Minibinder variants against the bacterial protein ElaA

Target, ElaA: MEWTIKSFNELDIDELYTILYLRTAIFVVEQECPYQEVDHKDQVSYHLFGQDNGEIVAYARILPAGISFPEASIGRVLVTKSHRGQGLAQQLMARSLAFLVEEQGEKRIQLSGQTYLEDFYKSFGFQPVSEMYLEDNIPHKDMLLEIKD

Starting binder: RDYPEEVRRAGATPAFLEVFREVYDGFVRELEEARGERDEERILRAFEENFRLFMQLARNAANQ

Modelled complex:
């Protein structure tokens, strides 16, 4: 497994195409949820992906502060069906947080998490900061990780 | 060196420590598959960064 973080402008065309293909396949087709998945945030984001023998099998989008929230954020976390159950989602979250906290100096990370994953986010130190709400008929909560020095 | 024990001593809960162990095992496997010294150095830098993160998260949770 080889792990890479690139800004949008560092992605080559094949990497970008594969990332968008996987996001559409999972978040629109597999989840049966039609929505505007490509949302103009990719251009200002960092893109974390994991490759198994050159094939992208894991991905997360890392957003700077001020794009989706006043805080920095992580979203679009996916693992391909063939590689699920191998700790790759934990690797994606750990590497995304290390990038934001250790490299970018962020002290606050916020995300909109589906409520069925609440315990997963809590395992990294996120805490709910909103009541439950529906987004595309799926229950969500805003979750915040704050690093206190 | 016992990295999981250091995270535990920093204040990690059992659930948090389990997440670290999973991430740590992933880095160990990546290192075992490394192709040369430059690749090993890159993997070790990423691990050190993640270890610092988990130490900070453990201390952060202990102070709440």
């Amino acid at each position: 497994m080889e792990w890479t973080i690139k800004s949008f402008n560092e992605l080559d065309i094949d990497e970008l195409y594969t990332i968008l293909y996987l996001r559409t396949a999972i978040f629109v087709v597999e989840q049966e949820c039609p929505y505007q998945e490509v949302d103009h945030k990719d251009q200002v984001s960092y893109h974390l992906f994991g490759q198994d023998n050159g094939e992208i099998v894991a991905y997360a989008r890392i957003l700077p502060a001020g794009i989706s929230f006043p805080e920095a954020s992580i979203g679009r976390v996916l693992v391909t069906k063939s590689h699920r159950g191998q700790g790759l989602a934990q690797q994606l979250m750990a590497r995304s947080l290390a990038f934001l906290v250790e490299e970018q100096g962020e002290k606050r990370i916020q995300l909109s998490g589906q409520t069925y994953l609440e315990d997963f986010y809590k395992s990294f130190g996120f805490q709910p900061v909103s009541e439950m709400y529906l987004e595309d008929n799926i229950p969500h909560k805003d979750m915040l990780l704050e690093i206190k020095d | 060196r016992d990295y999981p024990e250091e995270v535990r001593r920093a204040g990690a809960t059992p659930a948090f420590l389990e997440v670290f162990r999973e991430v740590y095992d992933g880095f160990v496997r990546e290192l075992e598959e490394a192709r040369g010294e430059r690749d090993e150095e890159r993997i070790l830098r990423a691990f050190e960064e993640n270890f610092r993160l988990f130490m900070q998260l453990a201390r952060n949770a202990a102070n709440q």

All structures and changes in binding described here came from prediction, and none from measurement.

1. In this model, N50->E appeared to leave the binder far worse at binding the target. N50, on binder helix 3, had only grazed target A94, R95 and A98, and the variant could not be placed with confidence. Burying a charge beside the alanines may have cost more than the nearby arginine could repay. The starting design remained the running best.

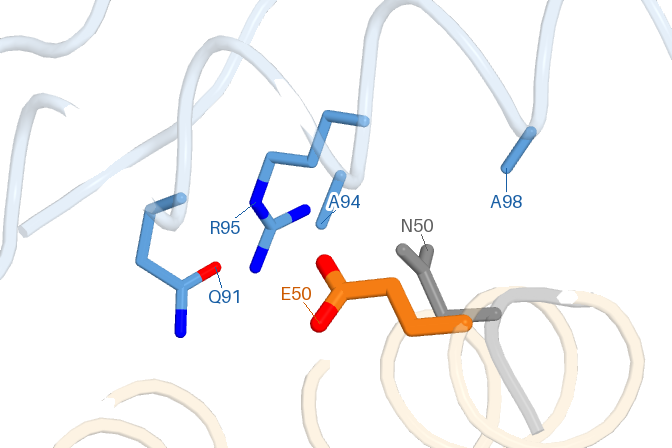
N50->E, with the old side chain in gray, the new one in orange, and target Q91, A94, R95 and A98 in blue. Each close-up shows one of several predicted models, with close polar atoms joined by dashes; a bond that most other predictions lack is treated as absent in the text.

2. When G26->L was introduced, the prediction was much looser binding. G26, on binder helix 2, had lightly touched target Q91, and with leucine no reliable complex emerged. Glycine has no side chain, so it probably allowed a close approach that leucine obstructed. G26 was retained.

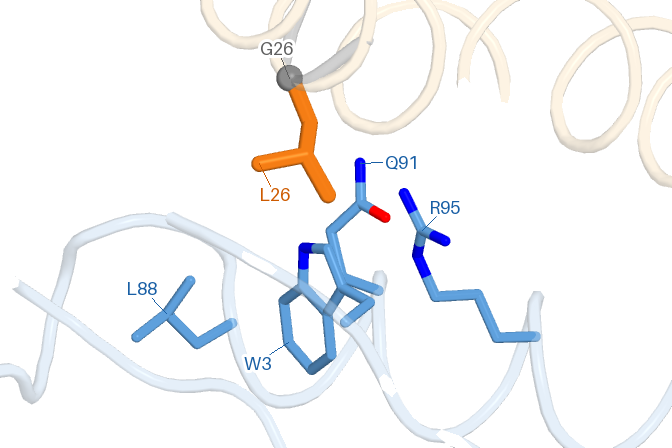
G26->L, overlaid on the earlier design's pose, with target W3, L88, Q91 and R95.

3. Following F54->Y, the binder was predicted to bind far less tightly. F54, on binder helix 3, had rested against target A94, whereas the variant had no dependable placement. Tyrosine adds only a hydroxyl, which suggested that this spot lacked either room or a partner for a polar group. The mutation was dropped.

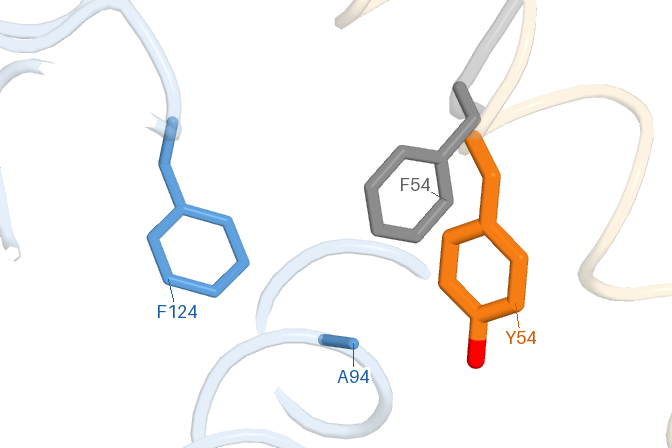
F54->Y beside target A94 and F124.

4. E49->T rendered the binder far more potent in predicted binding than the running best. E49, on binder helix 3, had lain against target E102 and E103, with its negative charge close to that of E103. The smaller, neutral T49 packed against target A98 and E102, and binder L53 gained contact with target A94. Relief of charge repulsion was the likely reason. This design became the running best.

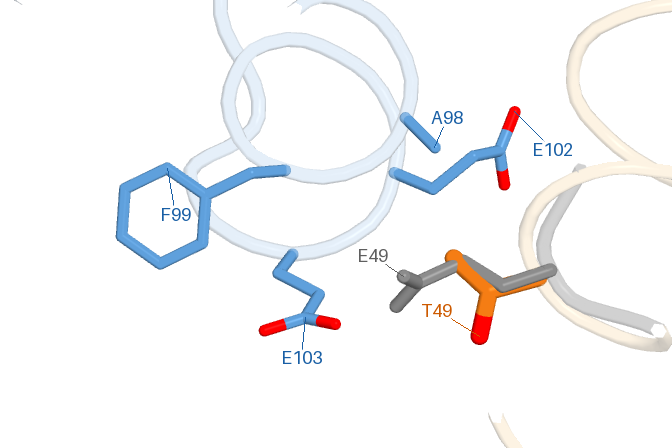
E49->T with target A98, F99, E102 and E103.

5. Were F54->I adopted, the target would be expected to be held much more weakly. The helix 3 ring that had met target A94 gave way to a branched aliphatic group, and the binding arrangement became uncertain. Since tyrosine had also fared poorly, the position seemed to need both the shape and the nonpolar character of phenylalanine. F54 stayed.

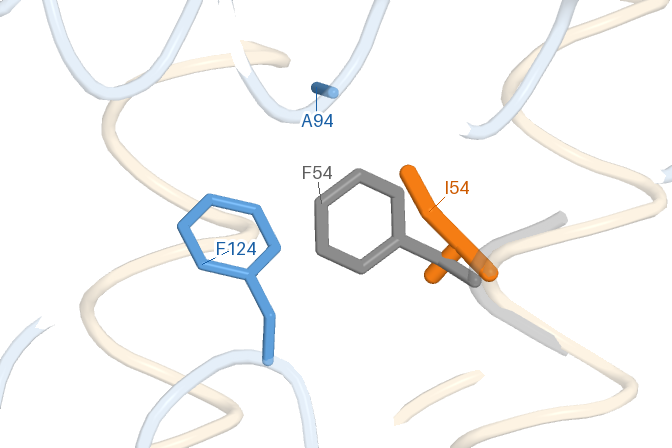
F54->I, overlaid on the earlier design's pose, with target A94 and F124.

6. The binder with F16->Y was predicted to bind far less avidly than the running best. F16, on binder helix 2, had merely brushed target S123, yet the variant found no convincing position on the target. So faint a contact did not explain the loss, although added length or polarity may have been hard to accommodate. The running best was unchanged.

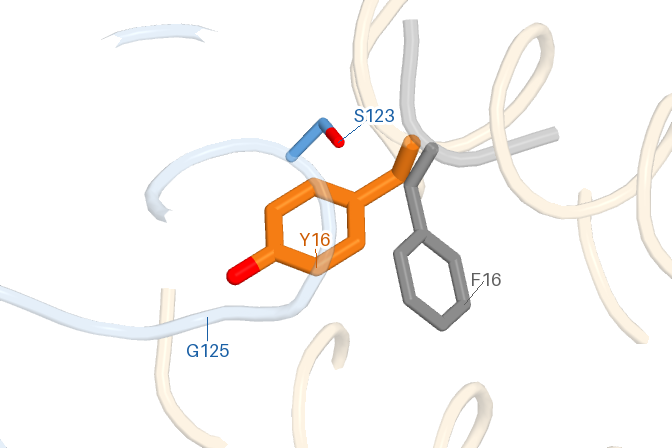
F16->Y, overlaid on the earlier design's pose, with target S123 and G125.

7. In the model, R52->Y appeared to make the binder much worse at binding. R52, on binder helix 3, had packed against target E102 and formed a salt bridge with it, while Y52 hardly reached that residue. A neutral, rigid ring was presumably a poor substitute for a flexible, positive side chain facing a carboxylate. R52 was kept.

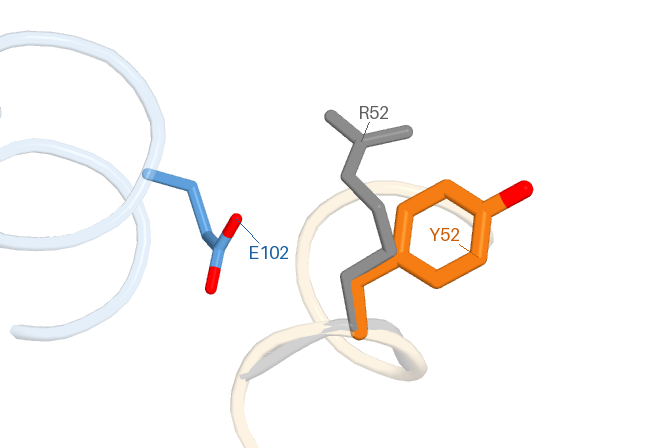
R52->Y opposite target E102.

8. Introducing A46->E gave tighter computed binding. A46, on binder helix 3, had scarcely reached target R95, whereas E46 formed a salt bridge with it. Binder V23 also gained packing against target Q91, and binder E30 against target W3. Glutamate probably helped by supplying both the reach and the opposite charge to engage the arginine. The mutation was carried forward alongside T49.

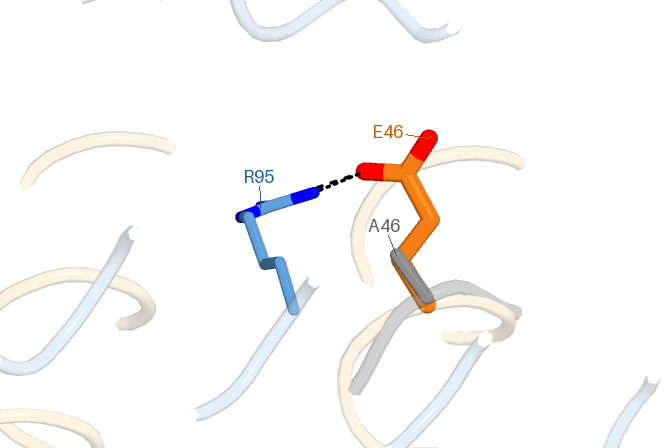
A46->E opposite target R95.

9. After N50->V, the binder was expected to bind more tightly. Like asparagine, valine only skimmed target A94, R95 and A98 from helix 3, and the packing just gained by binder V23 and E30 was lost. The contacts therefore did not explain the improvement. A compact nonpolar group may have been easier to bury here than asparagine or glutamate, which must give up bound water. V50 joined the running best.

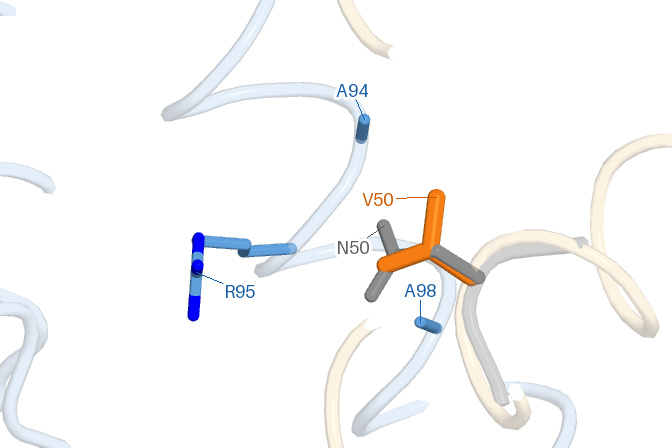
N50->V with target A94, R95 and A98.

10. F27->L left the modelled binder far less potent at binding than the running best. F27, on binder helix 2, had pressed against target Q91 and R95, which leucine only just reached. Binder E22 lost its packing with target G87 and Q90, although binder E30 gained a hydrogen bond to target W3. The broad ring seemed better suited to covering the long glutamine and arginine side chains. F27 was retained.

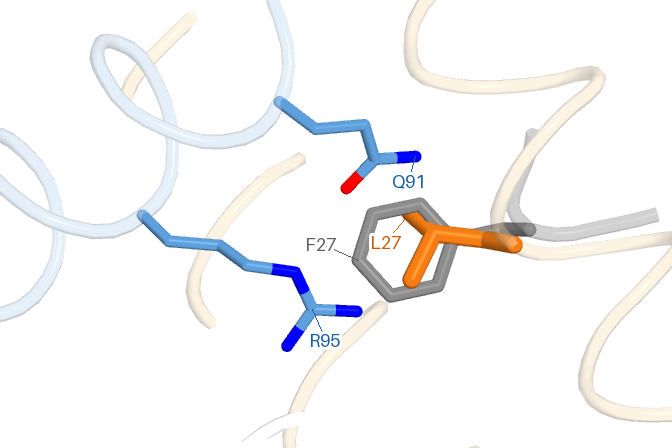
F27->L beside target Q91 and R95.

11. With V23->E in place, the target was predicted to be held far more weakly. V23, on binder helix 2, had packed against target Q90 and A94, with a backbone hydrogen bond to Q91. E23 contacted target Q91 and A94 and hydrogen-bonded to the Q91 backbone. Binder E22 traded its packing for a hydrogen bond to target Q90, and binder E33 lost its bond to the target M1 backbone. A longer, charged side chain probably disturbed a close fit, and it was not kept.

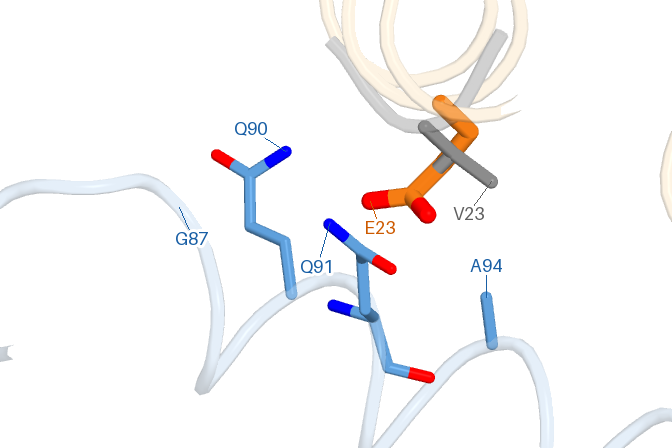
V23->E with target G87, Q90, Q91 and A94.

12. The binder carrying V50->Y was computed to bind much less avidly than the running best. Where valine had made glancing contact, tyrosine packed against target A94, R95 and A98 and hydrogen-bonded to R95. Binder F16 also settled against target S123 and F124. However, binder E22, R52 and L53 lost packing with target G87, E102 and A94, respectively. The bulky ring may have made its own contacts by displacing the surrounding interface. V50 stayed.

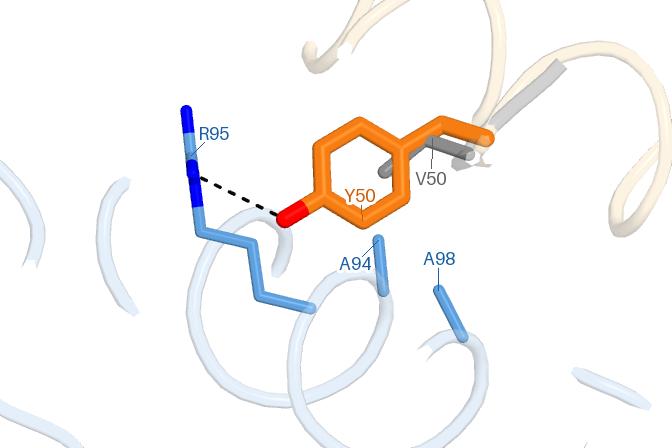
V50->Y with target A94, R95 and A98.

13. In this model, E22->S appeared to leave the binder about as good at binding as before. E22, on binder helix 2, had leaned on target G87 and Q90, and the shorter serine kept only a trace of that contact. This packing apparently contributed little. The running best kept E22.

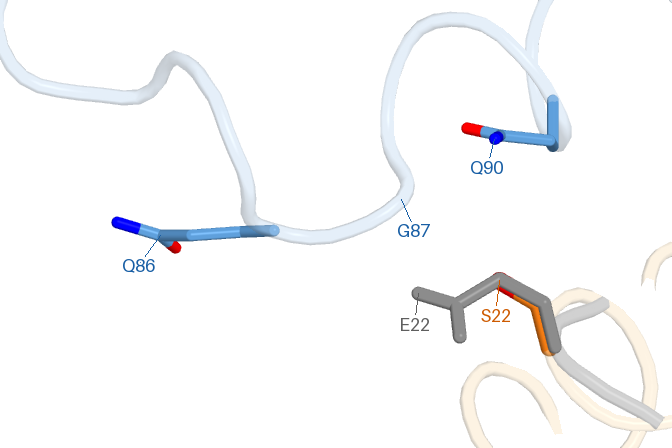
E22->S with target Q86, G87 and Q90.

14. When N60->W was introduced, far looser binding was predicted. N60, on binder helix 3, had hydrogen-bonded to the backbone of target E146 and K148 and packed against I147. Tryptophan simply lay against target K148. Binder Q56 gained a hydrogen bond to target E102, while binder L53 lost its packing with target A94. The small amide, able to both donate and accept hydrogen bonds, likely suited the exposed backbone better. N60 was retained.

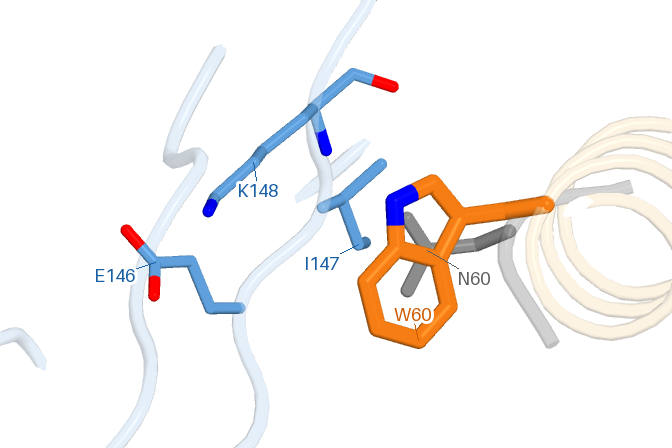
N60->W with target E146, I147 and K148.

15. Following F16->L, the binder was predicted to bind more tightly. Phenylalanine had grazed target S123 from helix 2, and leucine lightly touched both S123 and F124. The clearer changes lay nearby, where binder A15, V19 and V23 gained packing against target S123, Q90 and Q91, respectively. A smaller nonpolar residue may have let the helix sit closer, consistent with the poor result for tyrosine. L16 was carried forward.

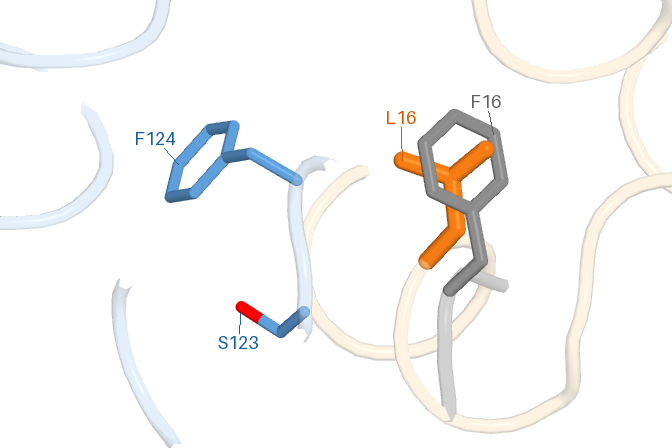
F16->L beside target S123 and F124.

16. Relative to the running best, E30->F made the binder much less potent in computed binding. E30, on binder helix 2, had rested against target W3 and formed a salt bridge with target R95. With phenylalanine, no trustworthy complex was obtained. Loss of the charge pair, perhaps compounded by the ring's bulk, was a plausible cause. The mutation was set aside.

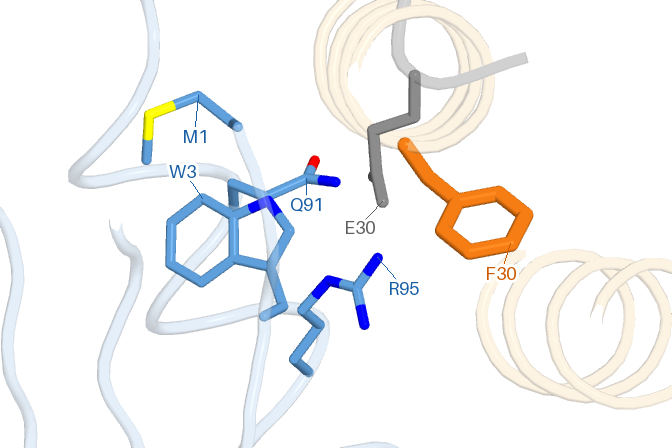
E30->F, overlaid on the earlier design's pose, with target M1, W3, Q91 and R95.

17. Were E48->R adopted, the target would be expected to be held about equally tightly. Neither side chain at this position on binder helix 3 made lasting contact with the target, which was probably why even a charge reversal mattered so little. The running best kept E48.

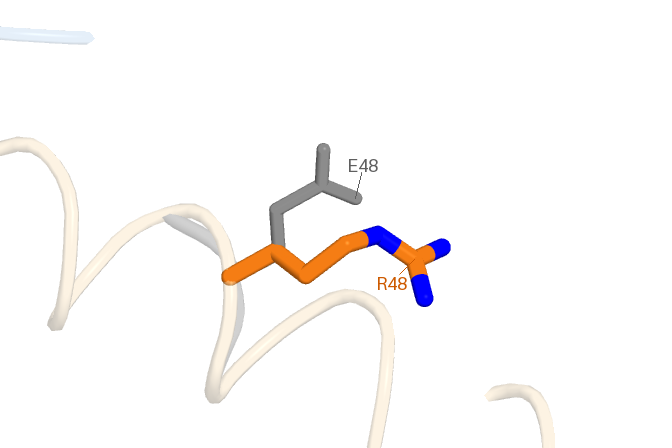
E48->R, with no target residue near enough to be drawn.

18. The binder with V19->M was predicted to bind about as avidly as the running best. V19, on binder helix 2, had packed against target Q90 and F124, and methionine kept those contacts while also reaching F120. Meanwhile binder V23 lost packing with target Q91, and binder Q56 lost its hydrogen bond to target E102. The gains and losses may have cancelled, and V19 stayed.

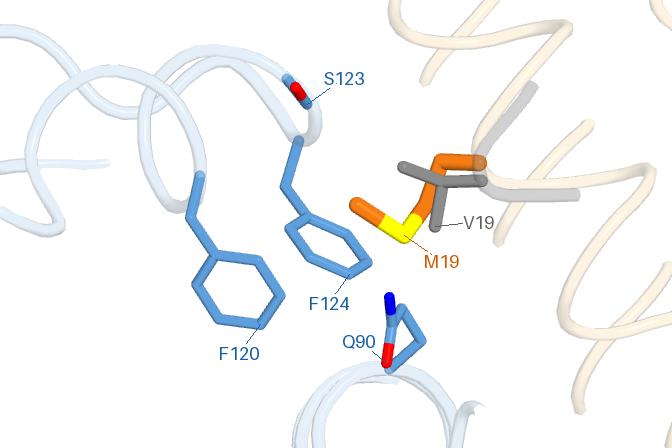
V19->M with target Q90, F120, S123 and F124.

The best design overall carried F16->L/A46->E/E49->T/N50->V. It ranked far above the start in predicted binding, and its interface was modelled with confidence.

Final binder: RDYPEEVRRAGATPALLEVFREVYDGFVRELEEARGERDEERILREFETVFRLFMQLARNAANQ

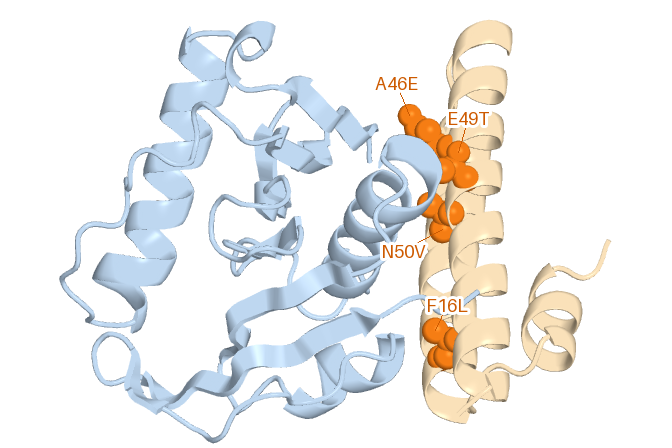
The whole final complex, with the target in pale blue, the binder in pale orange, and the side chains of F16->L/A46->E/E49->T/N50->V as orange spheres.

Taken together, the predictions favored a binder whose helices 2 and 3 matched the charges along the target helix spanning Q90 to E103. That meant glutamates at binder positions 30 and 46 facing target R95, arginine at 52 facing target E102, and a small neutral residue at 49 near the target's acidic E102 and E103. Away from that helix, they favored asparagine at binder position 60, bonded to the target backbone at E146 and K148.

For packing, the predictions favored phenylalanine at binder positions 27 and 54, valine at 23 and 50, leucine at 16 and glycine at 26. Binder L53 and L57 also covered nonpolar target residues, although neither was varied. Binder positions 19, 22 and 48 tolerated the alternatives tried. The changes to avoid, by these predictions, were a negative charge at binder position 23, 49 or 50, extra bulk at 16, 26, 50 or 60, replacement of the phenylalanines at 27 and 54, and loss of the salt bridges from 30 and 52.